Student: This target, a phage protein from Pseudomonadaceae, has a tryptophan near the end of a helix studded with aspartates, and a minibinder is meant to lie along it.

The target is: MATVTKITLNGQNHYNFGSECSEADAEGYREWIAQELAENFPGAEIEINEADSTYSVVVEIDDESYYDEARGLKDDVNVFCIDAWDRCPWDWVS

The starting binder is: SSERELWKELRELVKLAFVAEKAIRIEEPNYSPEIAEQAQEDLEEIAGIVMSQAREFGRIYELIDRIKSFYPDNERLQEILDRMREVAEELEAQ

Co-folded model of the target and the binder:
Amino acid sequence: MATVTKITLNGQNHYNFGSECSEADAEGYREWIAQELAENFPGAEIEINEADSTYSVVVEIDDESYYDEARGLKDDVNVFCIDAWDRCPWDWVS
Amino acid sequence: SSERELWKELRELVKLAFVAEKAIRIEEPNYSPEIAEQAQEDLEEIAGIVMSQAREFGRIYELIDRIKSFYPDNERLQEILDRMREVAEELEAQ
Repeated sequence: MATVTKITLNGQNHYNFGSECSEADAEGYREWIAQELAENFPGAEIEINEADSTYSVVVEIDDESYYDEARGLKDDVNVFCIDAWDRCPWDWVS
Repeated sequence: SSERELWKELRELVKLAFVAEKAIRIEEPNYSPEIAEQAQEDLEEIAGIVMSQAREFGRIYELIDRIKSFYPDNERLQEILDRMREVAEELEAQ
């Protein structure tokens, strides 16, 4: 059985988030998404980075030998993060 | 459509692409694991761009074309990827 051990989100900065998103909004999102990920993927280490990377979502799994299961977990994290953007209340004010 | 609505539509299309590619792996008895891994990596890169709303449209187009080349006969995935390009092109024009 495979388990998600670490989730890294890269490129989480106000420049990428667009003209409606202040630096304070981006900081709020980074804190919010870190909590959301910790709650939905318990036991996983959560790292949220401002710096850009080729991959914005990196999922580490304890046993990659269970290929189909590991692939499914990576898909689940990616879909969760995509959905989270639209679910976020964005109610922080700078 | 507003820029916000276009980004939301693009994110929904990326989620649909993950589902359609997963269906290929499940439903097609002779799928290539190597191609599926490459397609997943490309979808993950697109996902990262749309989650952060990064304006990397040239890269999105390249990745769409690569995934289309991997599954040229899957009509559902082709339709999703074509719509993704249309939405991304409209976003780029904003």

Tutor: The structures are models, and every effect on binding is a computed estimate that no experiment has checked.

Student: How does the first swap in the binder, Lys22Arg, affect affinity?

Tutor: Predicted affinity increases greatly, making this the running best. Lys22, in helix 1, has no steady partner. Arginine lies against the target's Gly72 and Asp75 and forms a salt bridge with Asp76, probably because its broad charged group reaches this acidic patch better.

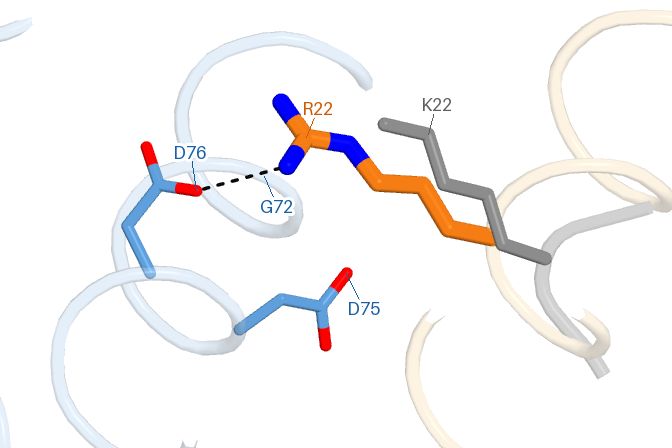
Lys22Arg, with the old side chain gray, the new one orange, and target Gly72, Asp75 and Asp76 blue. Throughout, dashed lines are the polar contacts of just the one model drawn; only those that persist from model to model count as bonds in the text.

Student: What change comes with Arg25Lys?

Tutor: Predicted affinity falls, so arginine stays. From helix 1, it rests on target Arg71 and pairs with Asp75, whereas lysine only grazes Asp68. Positive charge alone is apparently not enough.

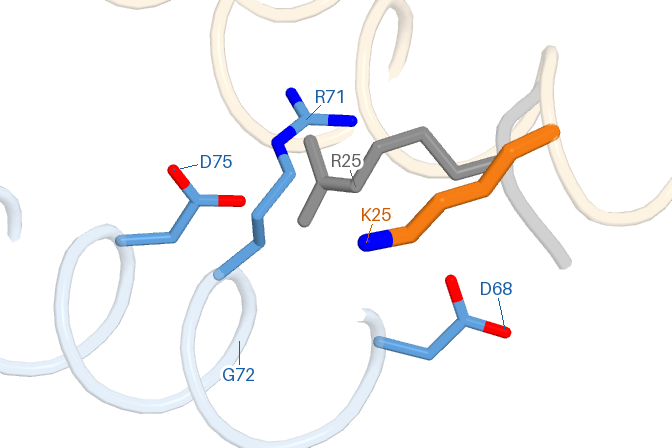
Arg25Lys beside target Asp68, Arg71 and Asp75.

Student: Do Pro33Arg and Glu44Ala make the binder stickier?

Tutor: Yes, stickier in the model, and both helix 2 swaps carry forward. Arginine keeps proline's packing against target Tyr67, though not its backbone hydrogen bond, and binder Glu37 now engages that ring. Position 44 makes little contact either way, but alanine removes a negative charge near an acidic surface. Either swap could be responsible.

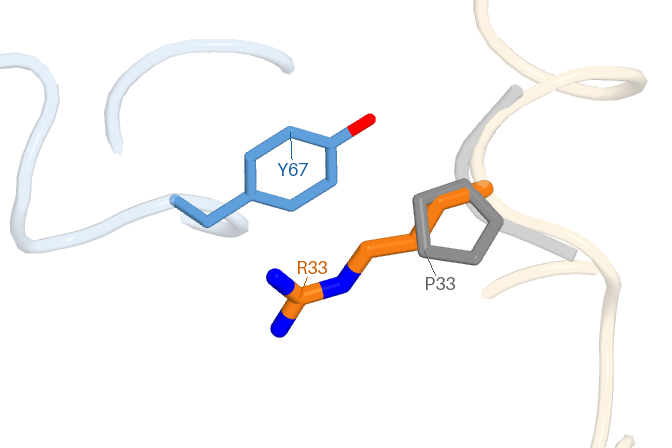
Pro33Arg beside target Tyr67.

Student: Are Arg11Lys and Phe18His likely to harm binding?

Tutor: Yes, they are predicted to be very harmful, and both are dropped. In helix 1, lysine keeps the salt bridge to target Asp86 but leaves Trp85. Histidine gains a hydrogen bond to target Asn78 but loses phenylalanine's contact with Ile82. Reduced hydrophobic packing may be the cost, though this candidate cannot separate the swaps.

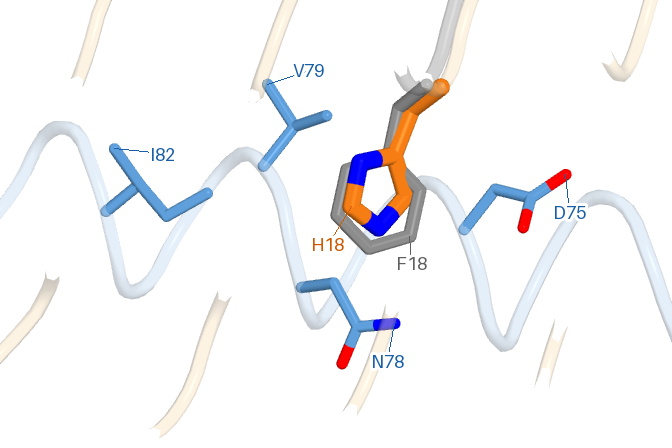
Phe18His with target Asp75, Asn78, Val79 and Ile82.

Student: Gain, loss or no change from Arg4Lys, Glu41Asp and Ala54Lys?

Tutor: A predicted gain, and all three join the running best. Position 4 in helix 1 keeps its salt bridge to target Glu20. The others previously lacked steady partners: now Asp41 in helix 2 pairs with target Arg71, while Lys54 in a loop meets target Asn16 and pairs with Asp52. The added charge pairs plausibly help, but no swap earns sole credit.

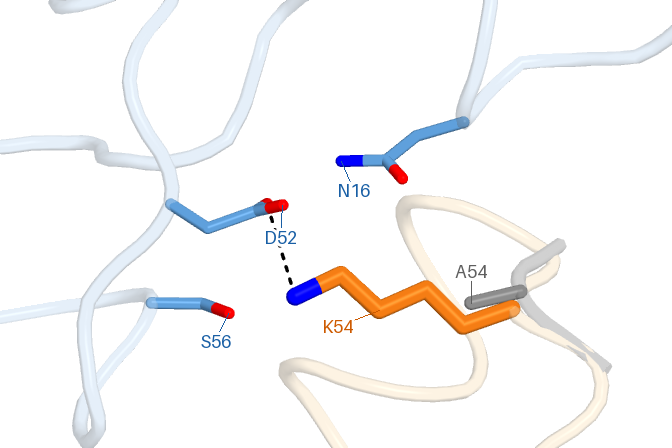
Ala54Lys with target Asn16, Asp52 and Ser56.

Student: Are Lys15Tyr, Arg33Val and Gln53Leu harmful or helpful to the complex?

Tutor: Very harmful, by prediction, so none is kept. Tyrosine in helix 1 gives up the salt bridge to target Asp83, and valine scarcely reaches Tyr67. In the loop, leucine touches target Phe17 and Trp85 but cannot make glutamine's hydrogen bonds to them. Any of these losses could matter.

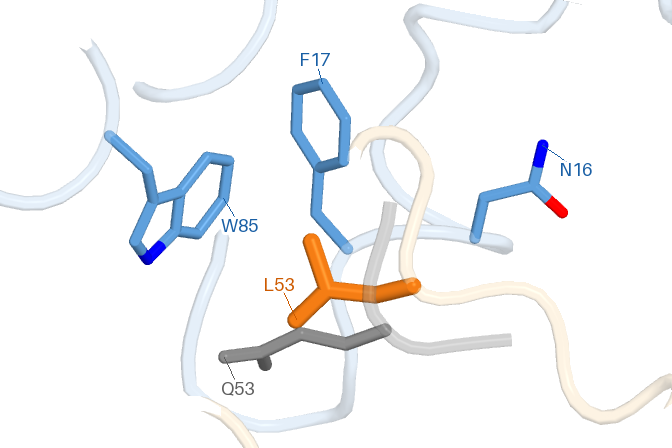
Gln53Leu with target Asn16, Phe17 and Trp85.

Student: What do Phe18Ser, Asp41Asn and Ser52Val do to affinity?

Tutor: Computed affinity decreases, and the running best stands. Serine loses the ring's packing along the target helix from Asp75 to Ile82, and neutral asparagine loses the salt bridge to Arg71. Valine, ending helix 2, trades a hydrogen bond to target Gln12 for contact with Asn16 and Phe17, which seemingly cannot make up for the losses.

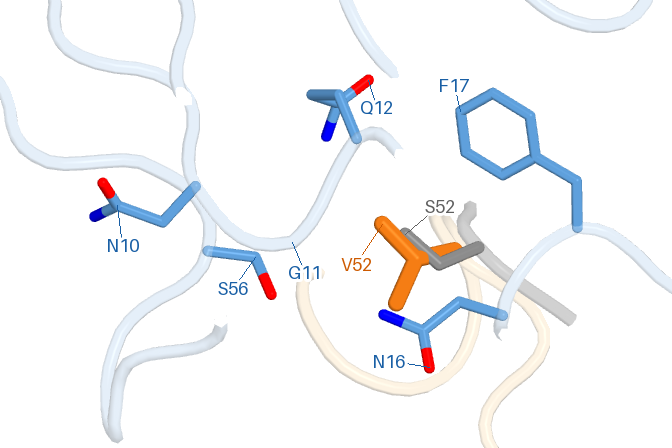
Ser52Val near target Gln12, Asn16 and Phe17.

Student: Describe the change from Lys15Trp alone.

Tutor: Predicted affinity falls, so lysine remains. It stretches across target Val79 and Ile82 to pair with Asp83, while tryptophan retains only Val79. This spot appears to suit a slender chain with a positive tip.

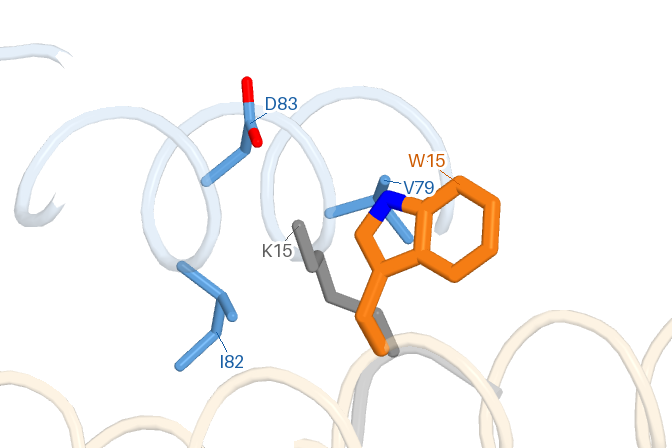
Lys15Trp with target Val79, Ile82 and Asp83.

Student: Does Glu37Asn make the binder stickier?

Tutor: No, it is modelled as about equally sticky and is not adopted. Both helix 2 residues touch target Tyr67 and Arg71 and hydrogen-bond to the tyrosine. Asparagine adds a hydrogen bond to Arg71, with no evident net benefit.

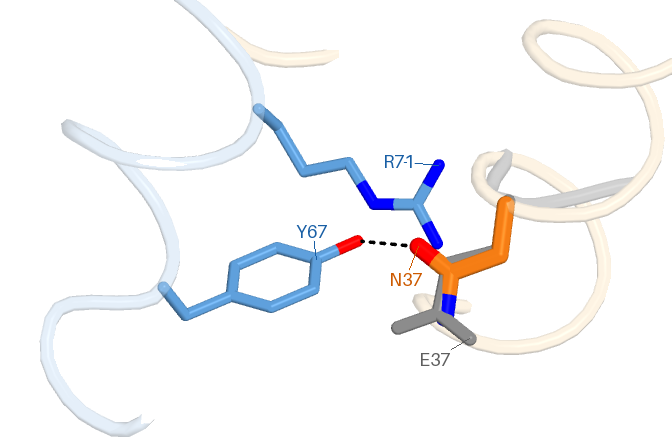
Glu37Asn beside target Tyr67 and Arg71.

Student: Is Arg11Lys by itself likely to be harmful?

Tutor: No, it is predicted to be neutral, and arginine stays. Lysine loses target Trp85 but preserves the Ile82 contact and Asp86 salt bridge. That points to Phe18His as the problem in the earlier pair, although the running best has changed since then.

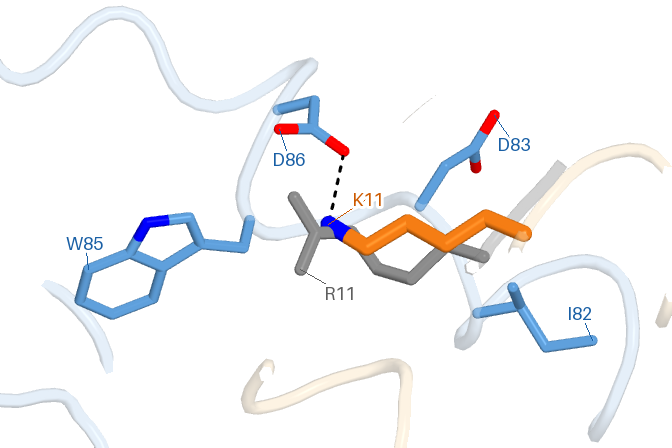
Arg11Lys with target Ile82, Trp85 and Asp86.

Student: Gain, loss or no change from Arg22Tyr, Ala47Asn and Gly48Leu?

Tutor: A large predicted loss, and all are discarded. The candidate cannot be placed reliably, so its contacts are unknown. Tyrosine removes the charge that pairs with target Asp76. In helix 2, asparagine would put a polar group against target Ile82, and leucine might crowd Ser56.

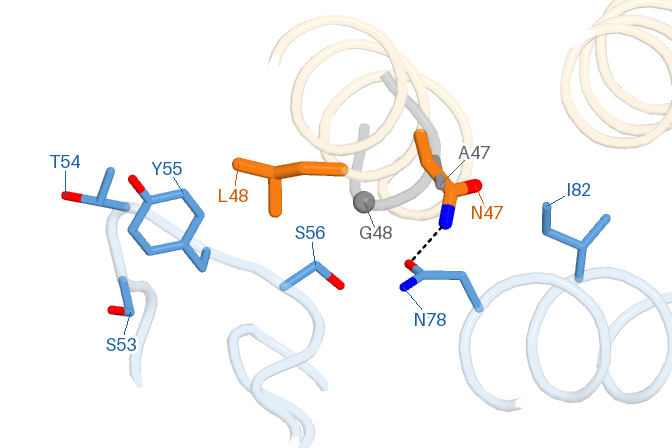
Ala47Asn and Gly48Leu near target Ser56, Asn78 and Ile82.

Student: Are Val14Leu, Phe18Met and Lys54Phe harmful or helpful?

Tutor: Very harmful in the model, leaving the running best unchanged. Leucine in helix 1 keeps valine's contact with target Ile82, but methionine loses the ring's contacts with Asp75 and Ile82. Phenylalanine at 54 forfeits the salt bridge to target Asp52. Lost packing and lost charge may both contribute.

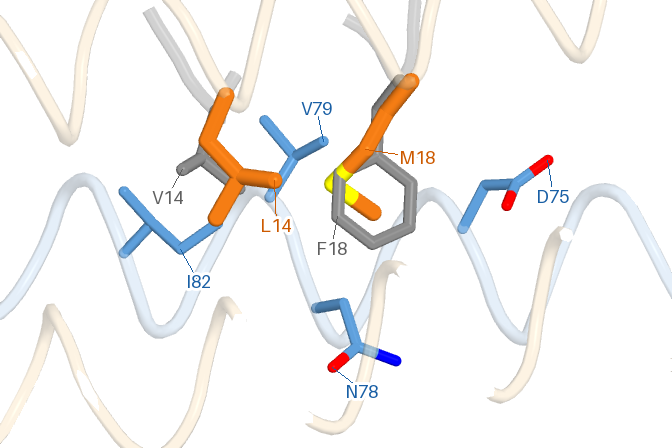
Phe18Met and Val14Leu with target Asp75, Asn78, Val79 and Ile82.

Student: Evaluate Ala47Leu for me.

Tutor: Predicted affinity increases, giving a new running best. Alanine touches target Ile82, and leucine reaches Asn78 too. The larger hydrophobic group probably fills the space better, even though binder Arg11 and Val14 lose contact with Ile82.

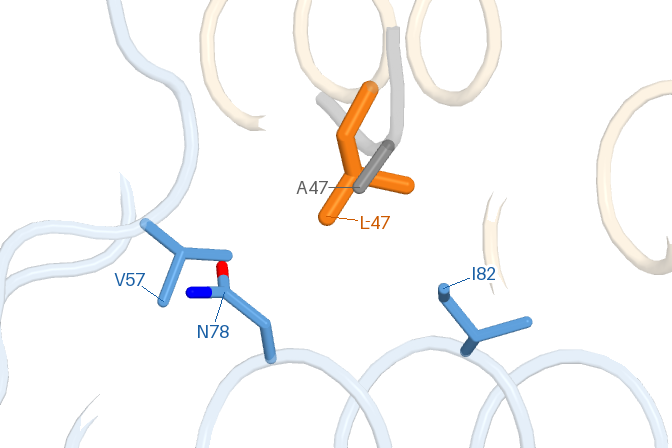
Ala47Leu with target Val57, Asn78 and Ile82.

Student: How does affinity respond to Met51Ile?

Tutor: Predicted affinity falls sharply, so methionine is retained. From helix 2 it reaches target Trp85, while isoleucine sits against Ser56 and Ile82 instead. Binder Arg22 and Lys54 also lose hydrogen bonds, suggesting that the stiffer, branched side chain shifts the wider fit.

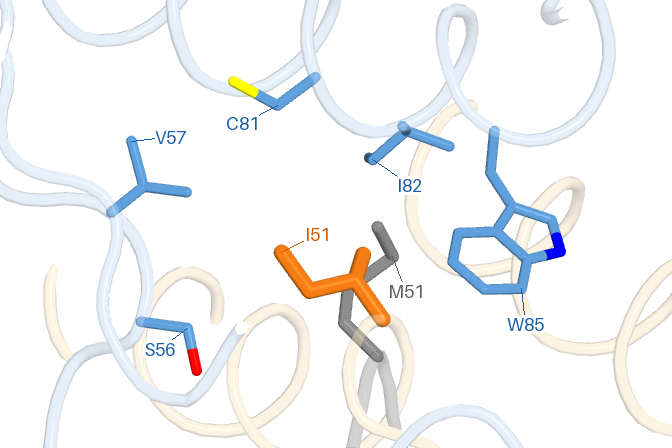
Met51Ile with target Ser56, Ile82 and Trp85.

Student: Is the binder stickier with Lys15His and Leu47Lys?

Tutor: No, it is predicted to be far less sticky, and neither is kept. No trustworthy arrangement emerges, so we can only reason from the old contacts. Mostly neutral histidine would weaken pairing with target Asp83, and lysine would bring charge against hydrophobic Ile82.

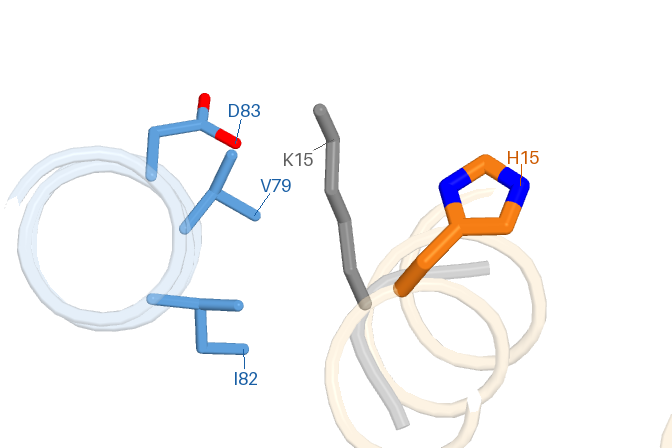
Lys15His laid onto the earlier design's pose, with target Val79, Ile82 and Asp83.

Student: Are Lys8Phe and Arg33Asn likely to hurt?

Tutor: Yes, severe harm is expected, and both are set aside. In the running best, Lys8 in helix 1 pairs with target Asp86, and Arg33 lies against target Tyr67. Phenylalanine lacks the charge and asparagine the length, but the candidate's placement is too uncertain to confirm either explanation.

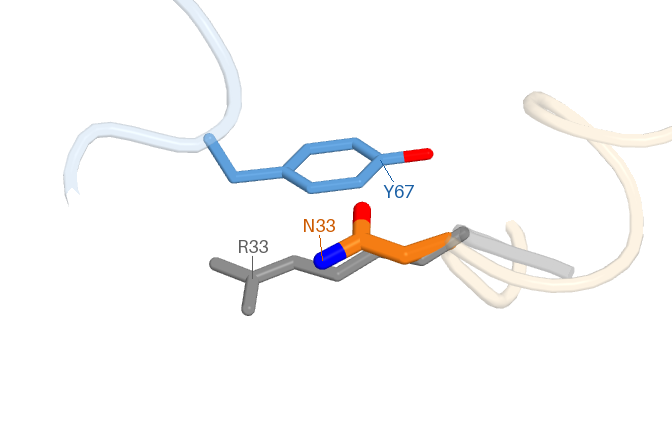
Arg33Asn laid onto the earlier design's pose, beside target Tyr67.

Student: Gain, loss or no change from Asp41Gln?

Tutor: Essentially no predicted change, so aspartate stays. In this running best it no longer pairs with target Arg71 and merely brushes Tyr55, as glutamine does. There seems to be little here to lose.

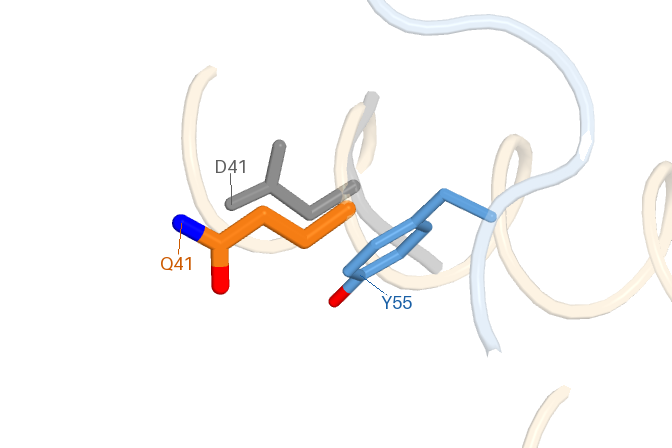
Asp41Gln beside target Tyr55.

Student: Which candidate is best overall?

Tutor: The one carrying Arg4Lys, Lys22Arg, Pro33Arg, Glu41Asp, Glu44Ala, Ala47Leu and Ala54Lys. It is predicted to bind far better than the start, with a confidently modelled interface.

Its sequence is: SSEKELWKELRELVKLAFVAERAIRIEEPNYSREIAEQAQDDLAEILGIVMSQKREFGRIYELIDRIKSFYPDNERLQEILDRMREVAEELEAQ

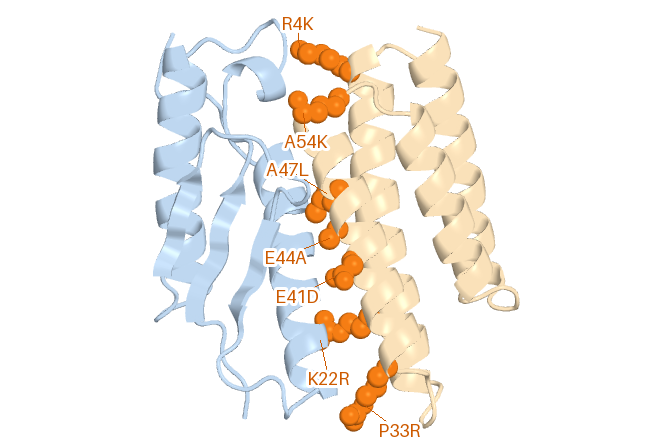
The whole final complex, target pale blue and binder pale orange, with side chains that differ from the start as orange spheres.

Student: So what does this target want from a binder?

Tutor: The predictions favor positive side chains facing its aspartates. Binder Lys8 and Arg11 meet target Asp86, Lys15 meets Asp83, Arg22 meets Asp76, Arg25 meets Asp75, and Lys54 meets Asp52. Arginine is preferred at 22 and 25, while lysine serves about as well at 11.

They also favor hydrophobic packing around target Asn78, Ile82 and Trp85, supplied by binder Phe18, Leu47 and flexible Met51. Binder Arg33 against target Tyr67 and binder Gln53 bonded to the target's Phe17 backbone look useful too, although positions 8, 18, 33, 53 and 54 change only in combinations. Binder positions 37 and 41 tolerate the neutral polar replacements tried.

The predictions argue against aromatic rings at binder position 15 and isoleucine at 51. More tentatively, they advise against replacing the phenylalanine at 18, putting polar groups at 47, or removing positive charges that face the target's acids.